# Tuning a nanobody against an HTH cro/C1-type domain-containing protein

The target is an HTH cro/C1-type domain-containing protein.

Target sequence: MMKSHPHPGELLREDVLLPLGIEVTDAAQRLGMSRTALSRVINGHAGISPDLAIRLERAGVSTARFWMALQTNYELSRAEQRGQPAVQRLQAA

Starting nanobody: EVQLVESGGGLVQAGGSLRLSCAASGFTIGLRLIYWYRQAPGKQRVVVASIFRDGSTDYSNSVKGRFTISRDNAKNTVYLQMNSLKPEDTAVYYCARYTYSSGIITLHWGQGTQVTVSS

This is the structural model for those sequences.
Amino acid sequence: MMKSHPHPGELLREDVLLPLGIEVTDAAQRLGMSRTALSRVINGHAGISPDLAIRLERAGVSTARFWMALQTNYELSRAEQRGQPAVQRLQAA
Amino acid sequence: EVQLVESGGGLVQAGGSLRLSCAASGFTIGLRLIYWYRQAPGKQRVVVASIFRDGSTDYSNSVKGRFTISRDNAKNTVYLQMNSLKPEDTAVYYCARYTYSSGIITLHWGQGTQVTVSS
Repeated sequence: MMKSHPHPGELLREDVLLPLGIEVTDAAQRLGMSRTALSRVINGHAGISPDLAIRLERAGVSTARFWMALQTNYELSRAEQRGQPAVQRLQAA
Repeated sequence: EVQLVESGGGLVQAGGSLRLSCAASGFTIGLRLIYWYRQAPGKQRVVVASIFRDGSTDYSNSVKGRFTISRDNAKNTVYLQMNSLKPEDTAVYYCARYTYSSGIITLHWGQGTQVTVSS
């Protein structure tokens, strides 16, 4: 199920790691994280953390701000799809 | 160099159907994650469908059950079949992919194709 914004971990897998021919175990080692943690991210089961976004930038993969913006858009779209309760304005008329 | 050319848009009455095409050149479309985005007047561009390298697909809730993304690797083309169209589907539709080159990730899309759904 897709939200109105793509999951950034799937982009990392499909458009960075796979085209570079880098296996998950090797990528995880270079990024300083466990294979399991990276696998969860690239399969859409975990988000890109600020720590991972910084490491991706230092590894030469775009900027940390790029990754955090994608993650933010994805999380907001998921929250909108879940729906929200009735919310009262904090500012009176 | 990466090029995506959308076509197939037009004016259609509510309840109608259209099939959009996205012809790709400069890369093999079956090896990439491809999106369809749309941008309604005055709104942000949003993704409505995607097709993964392995052929699996995903849809936004607003189009699920009505739109179908597919691809034809022999023609290097991705399609968006849009059924049961509603006025709120009125938008410019873009197919898109991310490219990674020289440390930079860029979202590529074409000029788009206009879909207008009249009530």

All the structures and binding effects described here come from computation, and none has been measured.

## CDR1 and the target's N-terminal region

Q: The binder's Leu33 rests against the target's Glu14. Would Leu33Ile be preferred over the starting design?

A: No, the start is predicted to bind better and remains the working design. The variant cannot be placed reliably on the target. Isoleucine branches closer to the backbone than leucine, so shape may matter here.

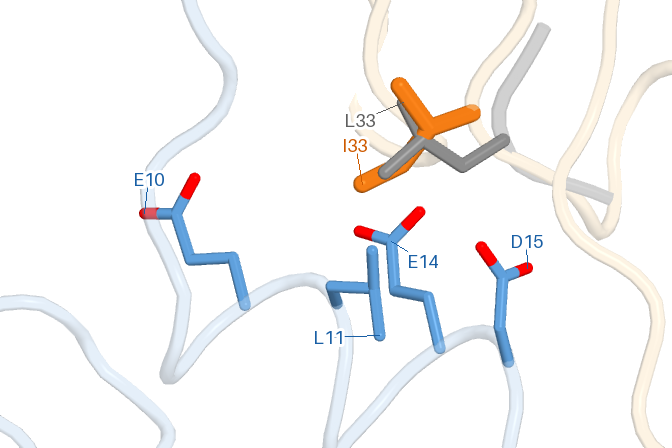
Leu33Ile, with the old side chain in gray, the new one in orange, and target residues Glu10, Leu11, Glu14 and Asp15 in blue. Throughout, dashed lines are the polar contacts of just the one model drawn; some don't hold up in repeat predictions, and the text doesn't count them.

Q: The binder's Tyr35 touches the target's Pro6, while its Arg97 has no lasting contact. What do Tyr35Lys and Arg97Ile together do to binding strength?

A: Predicted binding strength decreases, and both are dropped. No clear binding mode emerges. Losing an aromatic ring against proline could be costly, but either mutation may be responsible.

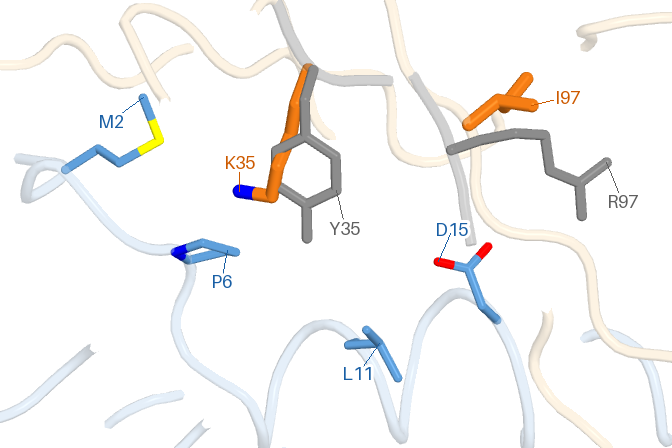
Tyr35Lys and Arg97Ile, laid onto the earlier design's pose, with target residues Met2, Pro6, Leu11 and Asp15.

## CDR3 and CDR1 along the target's helices

Q: The binder's Gly103 shares a backbone hydrogen bond with the target's Ser62. Should we expect Gly103Leu to boost binding?

A: No, expect a decline, so glycine stays. The modelled complex becomes uncertain. Glycine can adopt backbone angles that leucine disfavors, which may help the loop meet Ser62.

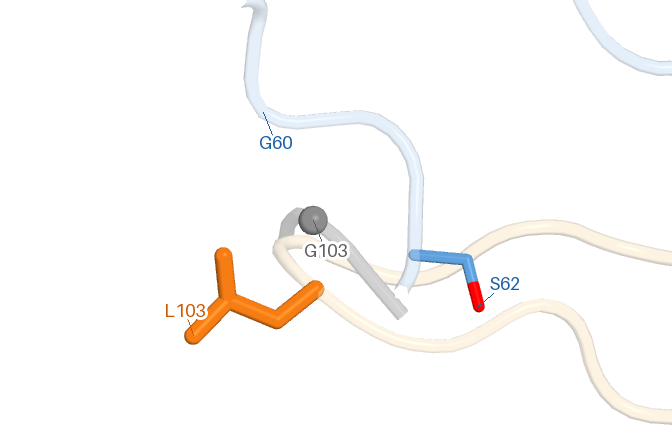
Gly103Leu beside the target's Gly60 and Ser62.

Q: The binder's Tyr98 lies against the target's Leu11, Asp15 and Phe66. Is Tyr98Phe positive, negative or null for affinity?

A: Negative, the prediction says, and tyrosine is retained. There is no dependable structure to inspect. Only the hydroxyl is removed, suggesting that a polar tip suits a site bordered by Asp15.

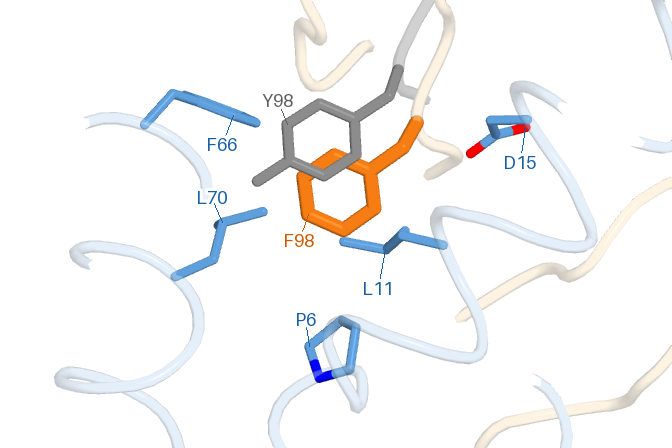
Tyr98Phe among target residues Pro6, Leu11, Asp15, Phe66 and Leu70.

Q: Nearby, the binder's Tyr100 contacts the target's Val16, Leu20 and Val61 and hydrogen-bonds to its Gly60 backbone. Is Tyr100Trp combined with Tyr98Arg an upgrade or a downgrade?

A: A predicted downgrade, so neither is kept. The variant finds no convincing position on the target. Arginine may suit the partly hydrophobic site poorly, or tryptophan may be too bulky, but the effects cannot be separated.

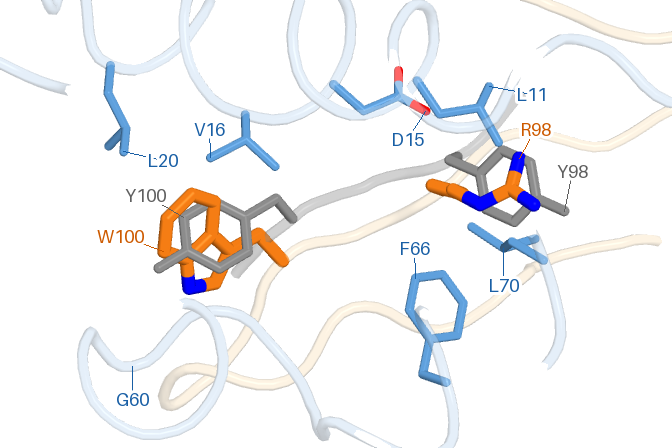
Tyr98Arg and Tyr100Trp with target residues including Leu11, Asp15, Val16, Leu20 and Phe66.

Q: Back at the binder's contact with target Glu14, would Leu33Asn be expected to raise or lower binding?

A: Lower it, by the prediction, and the start is still the working design. The bound arrangement is again unclear. With both polar asparagine and nonpolar isoleucine falling short, leucine's particular shape may count alongside its hydrophobicity.

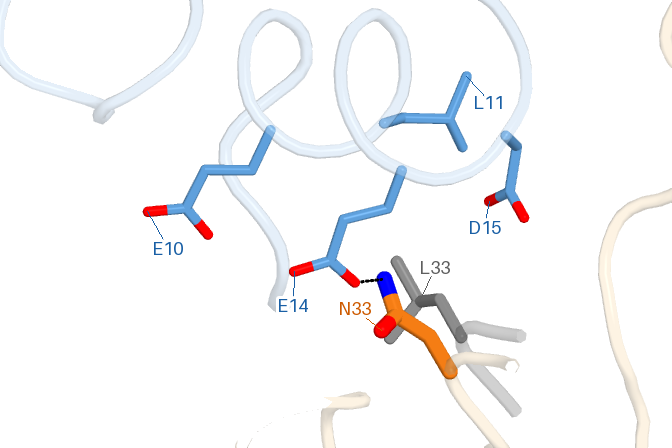
Leu33Asn near the target's Glu10, Leu11, Glu14 and Asp15.

Q: The binder's Tyr100 meets the target's Val16, Leu20 and Val61 and bonds to Gly60. Would Tyr100Phe be preferred over the working design?

A: Yes, it is predicted to bind better and becomes the working design. Phe100 keeps the hydrophobic contacts without the hydrogen bond, while the binder's Val47 and Asp58 lose packing against target Met2. This greasy patch probably favors a plain ring, since the bond may not repay the cost of pulling a hydroxyl out of water.

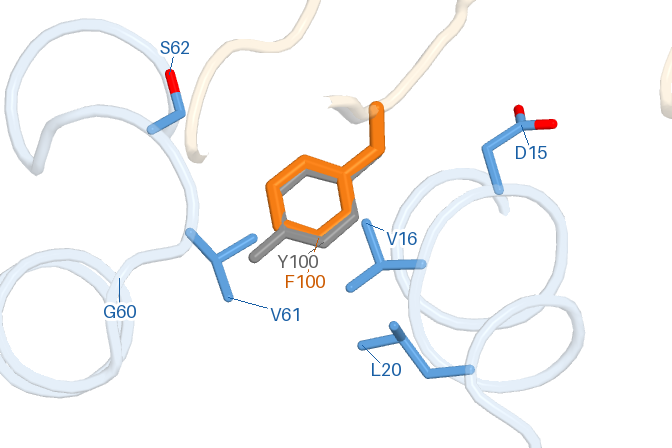
Tyr100Phe with target residues including Val16, Leu20, Gly60 and Val61.

Q: The binder's Phe100 now spans the target's Val16, Leu20 and Val61. What is the impact of Phe100Leu on binding strength?

A: Computed binding strength decreases, so phenylalanine stays. Leu100 reaches only Val16. It is hydrophobic, but apparently too small to cover the patch.

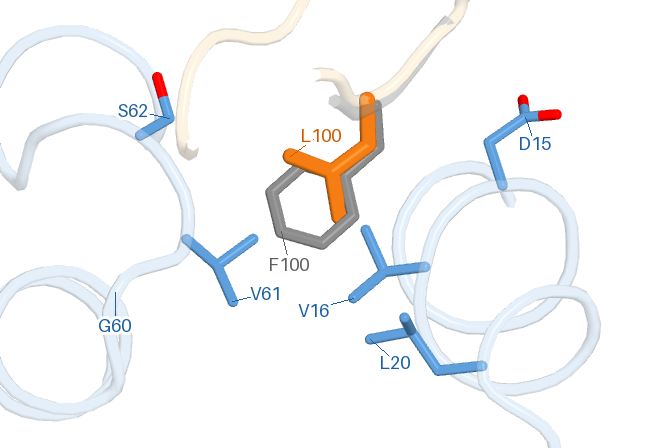
Phe100Leu with the target's Val16, Leu20, Val61 and their neighbors.

## The acidic stretch and the hydrophobic patch

Q: The binder's Leu33 touches target Glu14, and its Phe52 lies across target Glu10 and Glu14. Should we expect Leu33Tyr with Phe52Trp to boost binding?

A: No, expect a steep decline, and the pair is set aside. No trustworthy complex is predicted. Enlarging both side chains may crowd the same stretch of helix, though neither can be blamed individually.

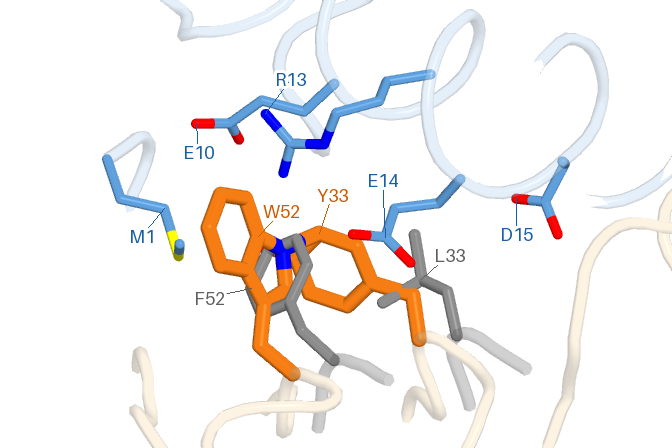
Leu33Tyr and Phe52Trp with target residues Met1, Glu10, Arg13, Glu14 and Asp15.

Q: With the binder's Phe52 still against those glutamates, is Phe52Lys positive, negative or null for affinity?

A: Positive, as modelled, and it joins Tyr100Phe in the working design. Lys52 keeps both contacts and forms a salt bridge with target Glu10. The binder's Leu33 also gains contact with Glu10, and its Val47 with target His5. Pairing opposite charges seems to outweigh any repulsion from the target's nearby Arg13.

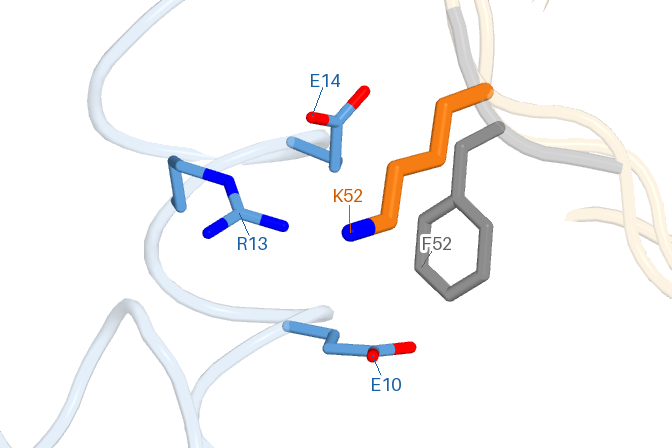
Phe52Lys beside the target's Glu10, Arg13 and Glu14.

Q: The binder's Lys52 pairs with target Glu10 and leans on Glu14. Is Lys52Asn an upgrade or a downgrade?

A: A downgrade in predicted binding, so lysine remains. Asn52 touches only Glu14. Short and neutral, it gives up the salt bridge and some packing, which likely explains the loss.

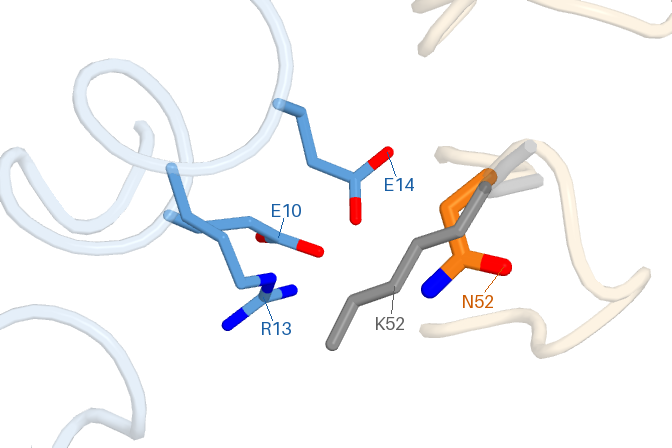
Lys52Asn with target residues Glu10, Arg13 and Glu14.

Q: The binder's Phe100 covers the target's Val16, Leu20 and Val61. Would Phe100Arg be expected to raise or lower binding?

A: It is expected to lower it and is not kept. Arg100 merely grazes Val61, and the binder's Arg32 and Ile105 lose contact with target Pro19 and Trp67, respectively. Gains elsewhere, including a hydrogen bond from binder Tyr35 to target Glu10, apparently cannot offset putting a charge at a hydrophobic patch.

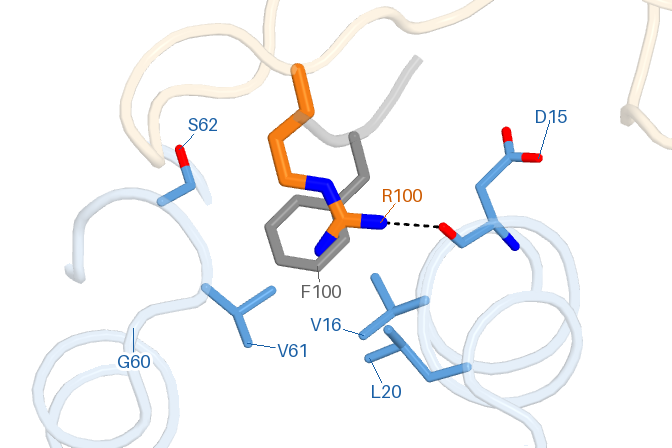
Phe100Arg with target residues including Asp15, Val16, Leu20 and Val61.

## CDR2 between the target's tail and helix

Q: The binder's Asp58 touches target Met2, hydrogen-bonds to its backbone and sits near the like-charged target Glu10. Would Asp58Glu be preferred over the working design?

A: No, the two are predicted to bind about equally, and aspartate stays. Glu58 loses the hydrogen bond but still touches Met2 and remains close to Glu10. That bond may therefore contribute little.

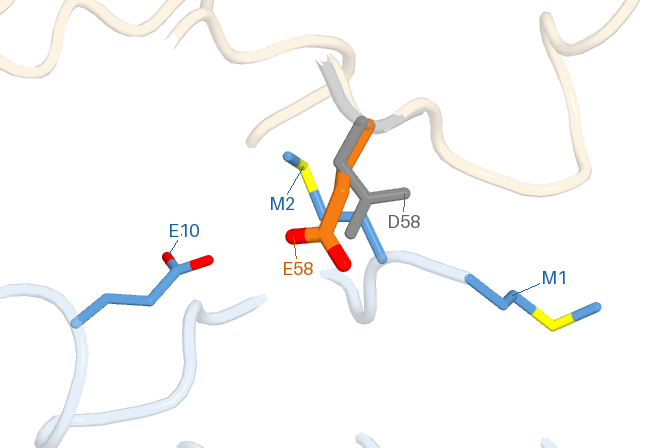
Asp58Glu near the target's Met1, Met2 and Glu10.

Q: The binder's Lys52 lies along target Glu10 and Glu14, with a salt bridge to the former. How does Lys52Gln affect binding strength?

A: Predicted binding strength falls sharply, so lysine is retained. Gln52 hydrogen-bonds to target Glu10 and Arg13, while the binder's Val47 loses target Pro6 and its Phe100 loses target Leu20. As with asparagine, a neutral amide seems a poor substitute for the charge. The more distant losses may explain the larger drop.

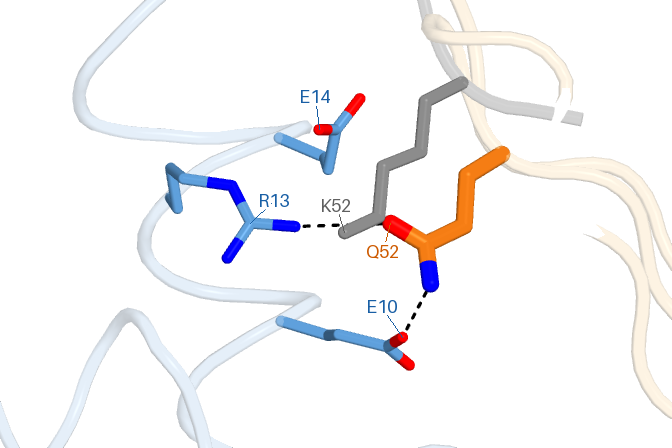
Lys52Gln alongside the target's Glu10, Arg13 and Glu14.

## The rim of the interface

Q: The binder's Arg32 rests on target Pro19, while its Ile29 makes no consistent contact. Should we expect Ile29Val with Arg32Ala to boost binding?

A: Yes, a boost is predicted, and both enter the working design. Neither new residue steadily touches the target, but the binder's Tyr35 gains a hydrogen bond to target Glu10 and its Arg53 gains contact with target Leu18. Smaller side chains may let the loops settle differently, though neither mutation can be credited alone.

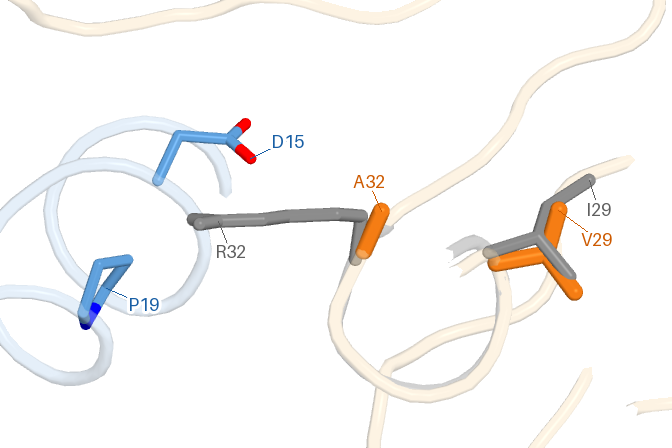
Ile29Val and Arg32Ala with the target's Asp15 and Pro19.

Q: The binder's Ser102 has no persistent partner on the target. Is Ser102Gly positive, negative or null for affinity?

A: Most likely null, by the prediction, so serine stays. Gly102 has no regular contact either, which probably explains why so little changes.

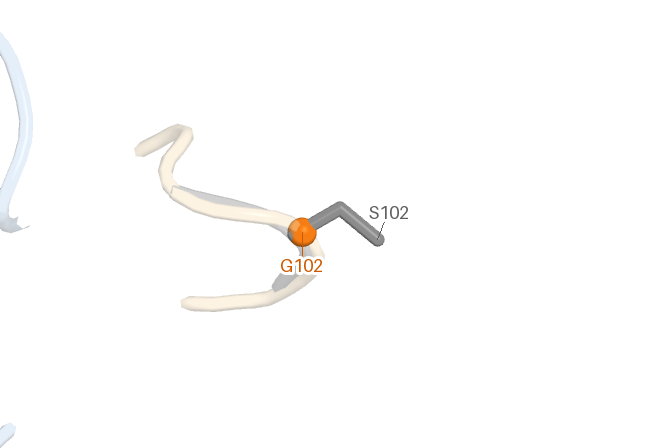
Ser102Gly, with no target residue close enough to be drawn.

## What this target wants from a binder

The best design carries Ile29Val, Arg32Ala, Phe52Lys and Tyr100Phe. It is predicted to bind far better than the start, with a confidently modelled interface.

Final sequence: EVQLVESGGGLVQAGGSLRLSCAASGFTVGLALIYWYRQAPGKQRVVVASIKRDGSTDYSNSVKGRFTISRDNAKNTVYLQMNSLKPEDTAVYYCARYTFSSGIITLHWGQGTQVTVSS

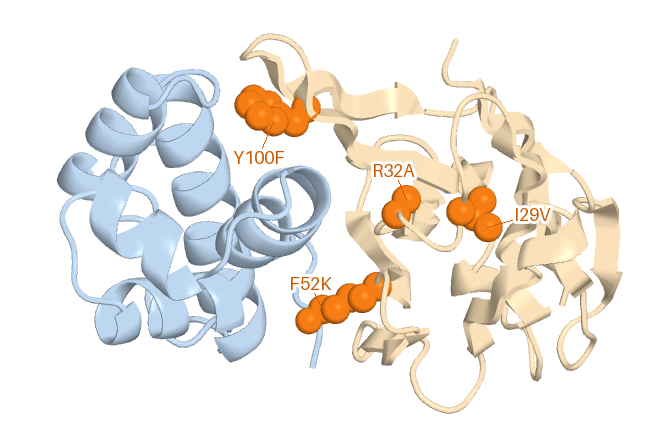
The whole final complex, with the target in pale blue, the binder in pale orange and side chains that differ from the start as orange spheres.

The predictions favor different chemistry at neighboring sites. Against the target's Val16, Leu20 and Val61, binder position 100 does best with phenylalanine, a broad ring with no polar group. Against the target's Glu10 and Glu14, position 52 does best with lysine, which offers both length and positive charge.

They also favor keeping the binder's Leu33, Tyr98 with its hydroxyl, and Gly103, along with the smaller pair Val29 and Ala32. In the final model, the binder's Val47 and Tyr59 hold the target's N-terminal tail through backbone hydrogen bonds, and its Ile105 sits against target Leu11, Phe66 and Trp67, though these binder positions are untested.

The changes to avoid, as predicted, are neutral amides at binder position 52, leucine or arginine at 100, isoleucine or asparagine at 33, and larger aromatics at 33 and 52 together. Asp58Glu and Ser102Gly are expected to make little difference.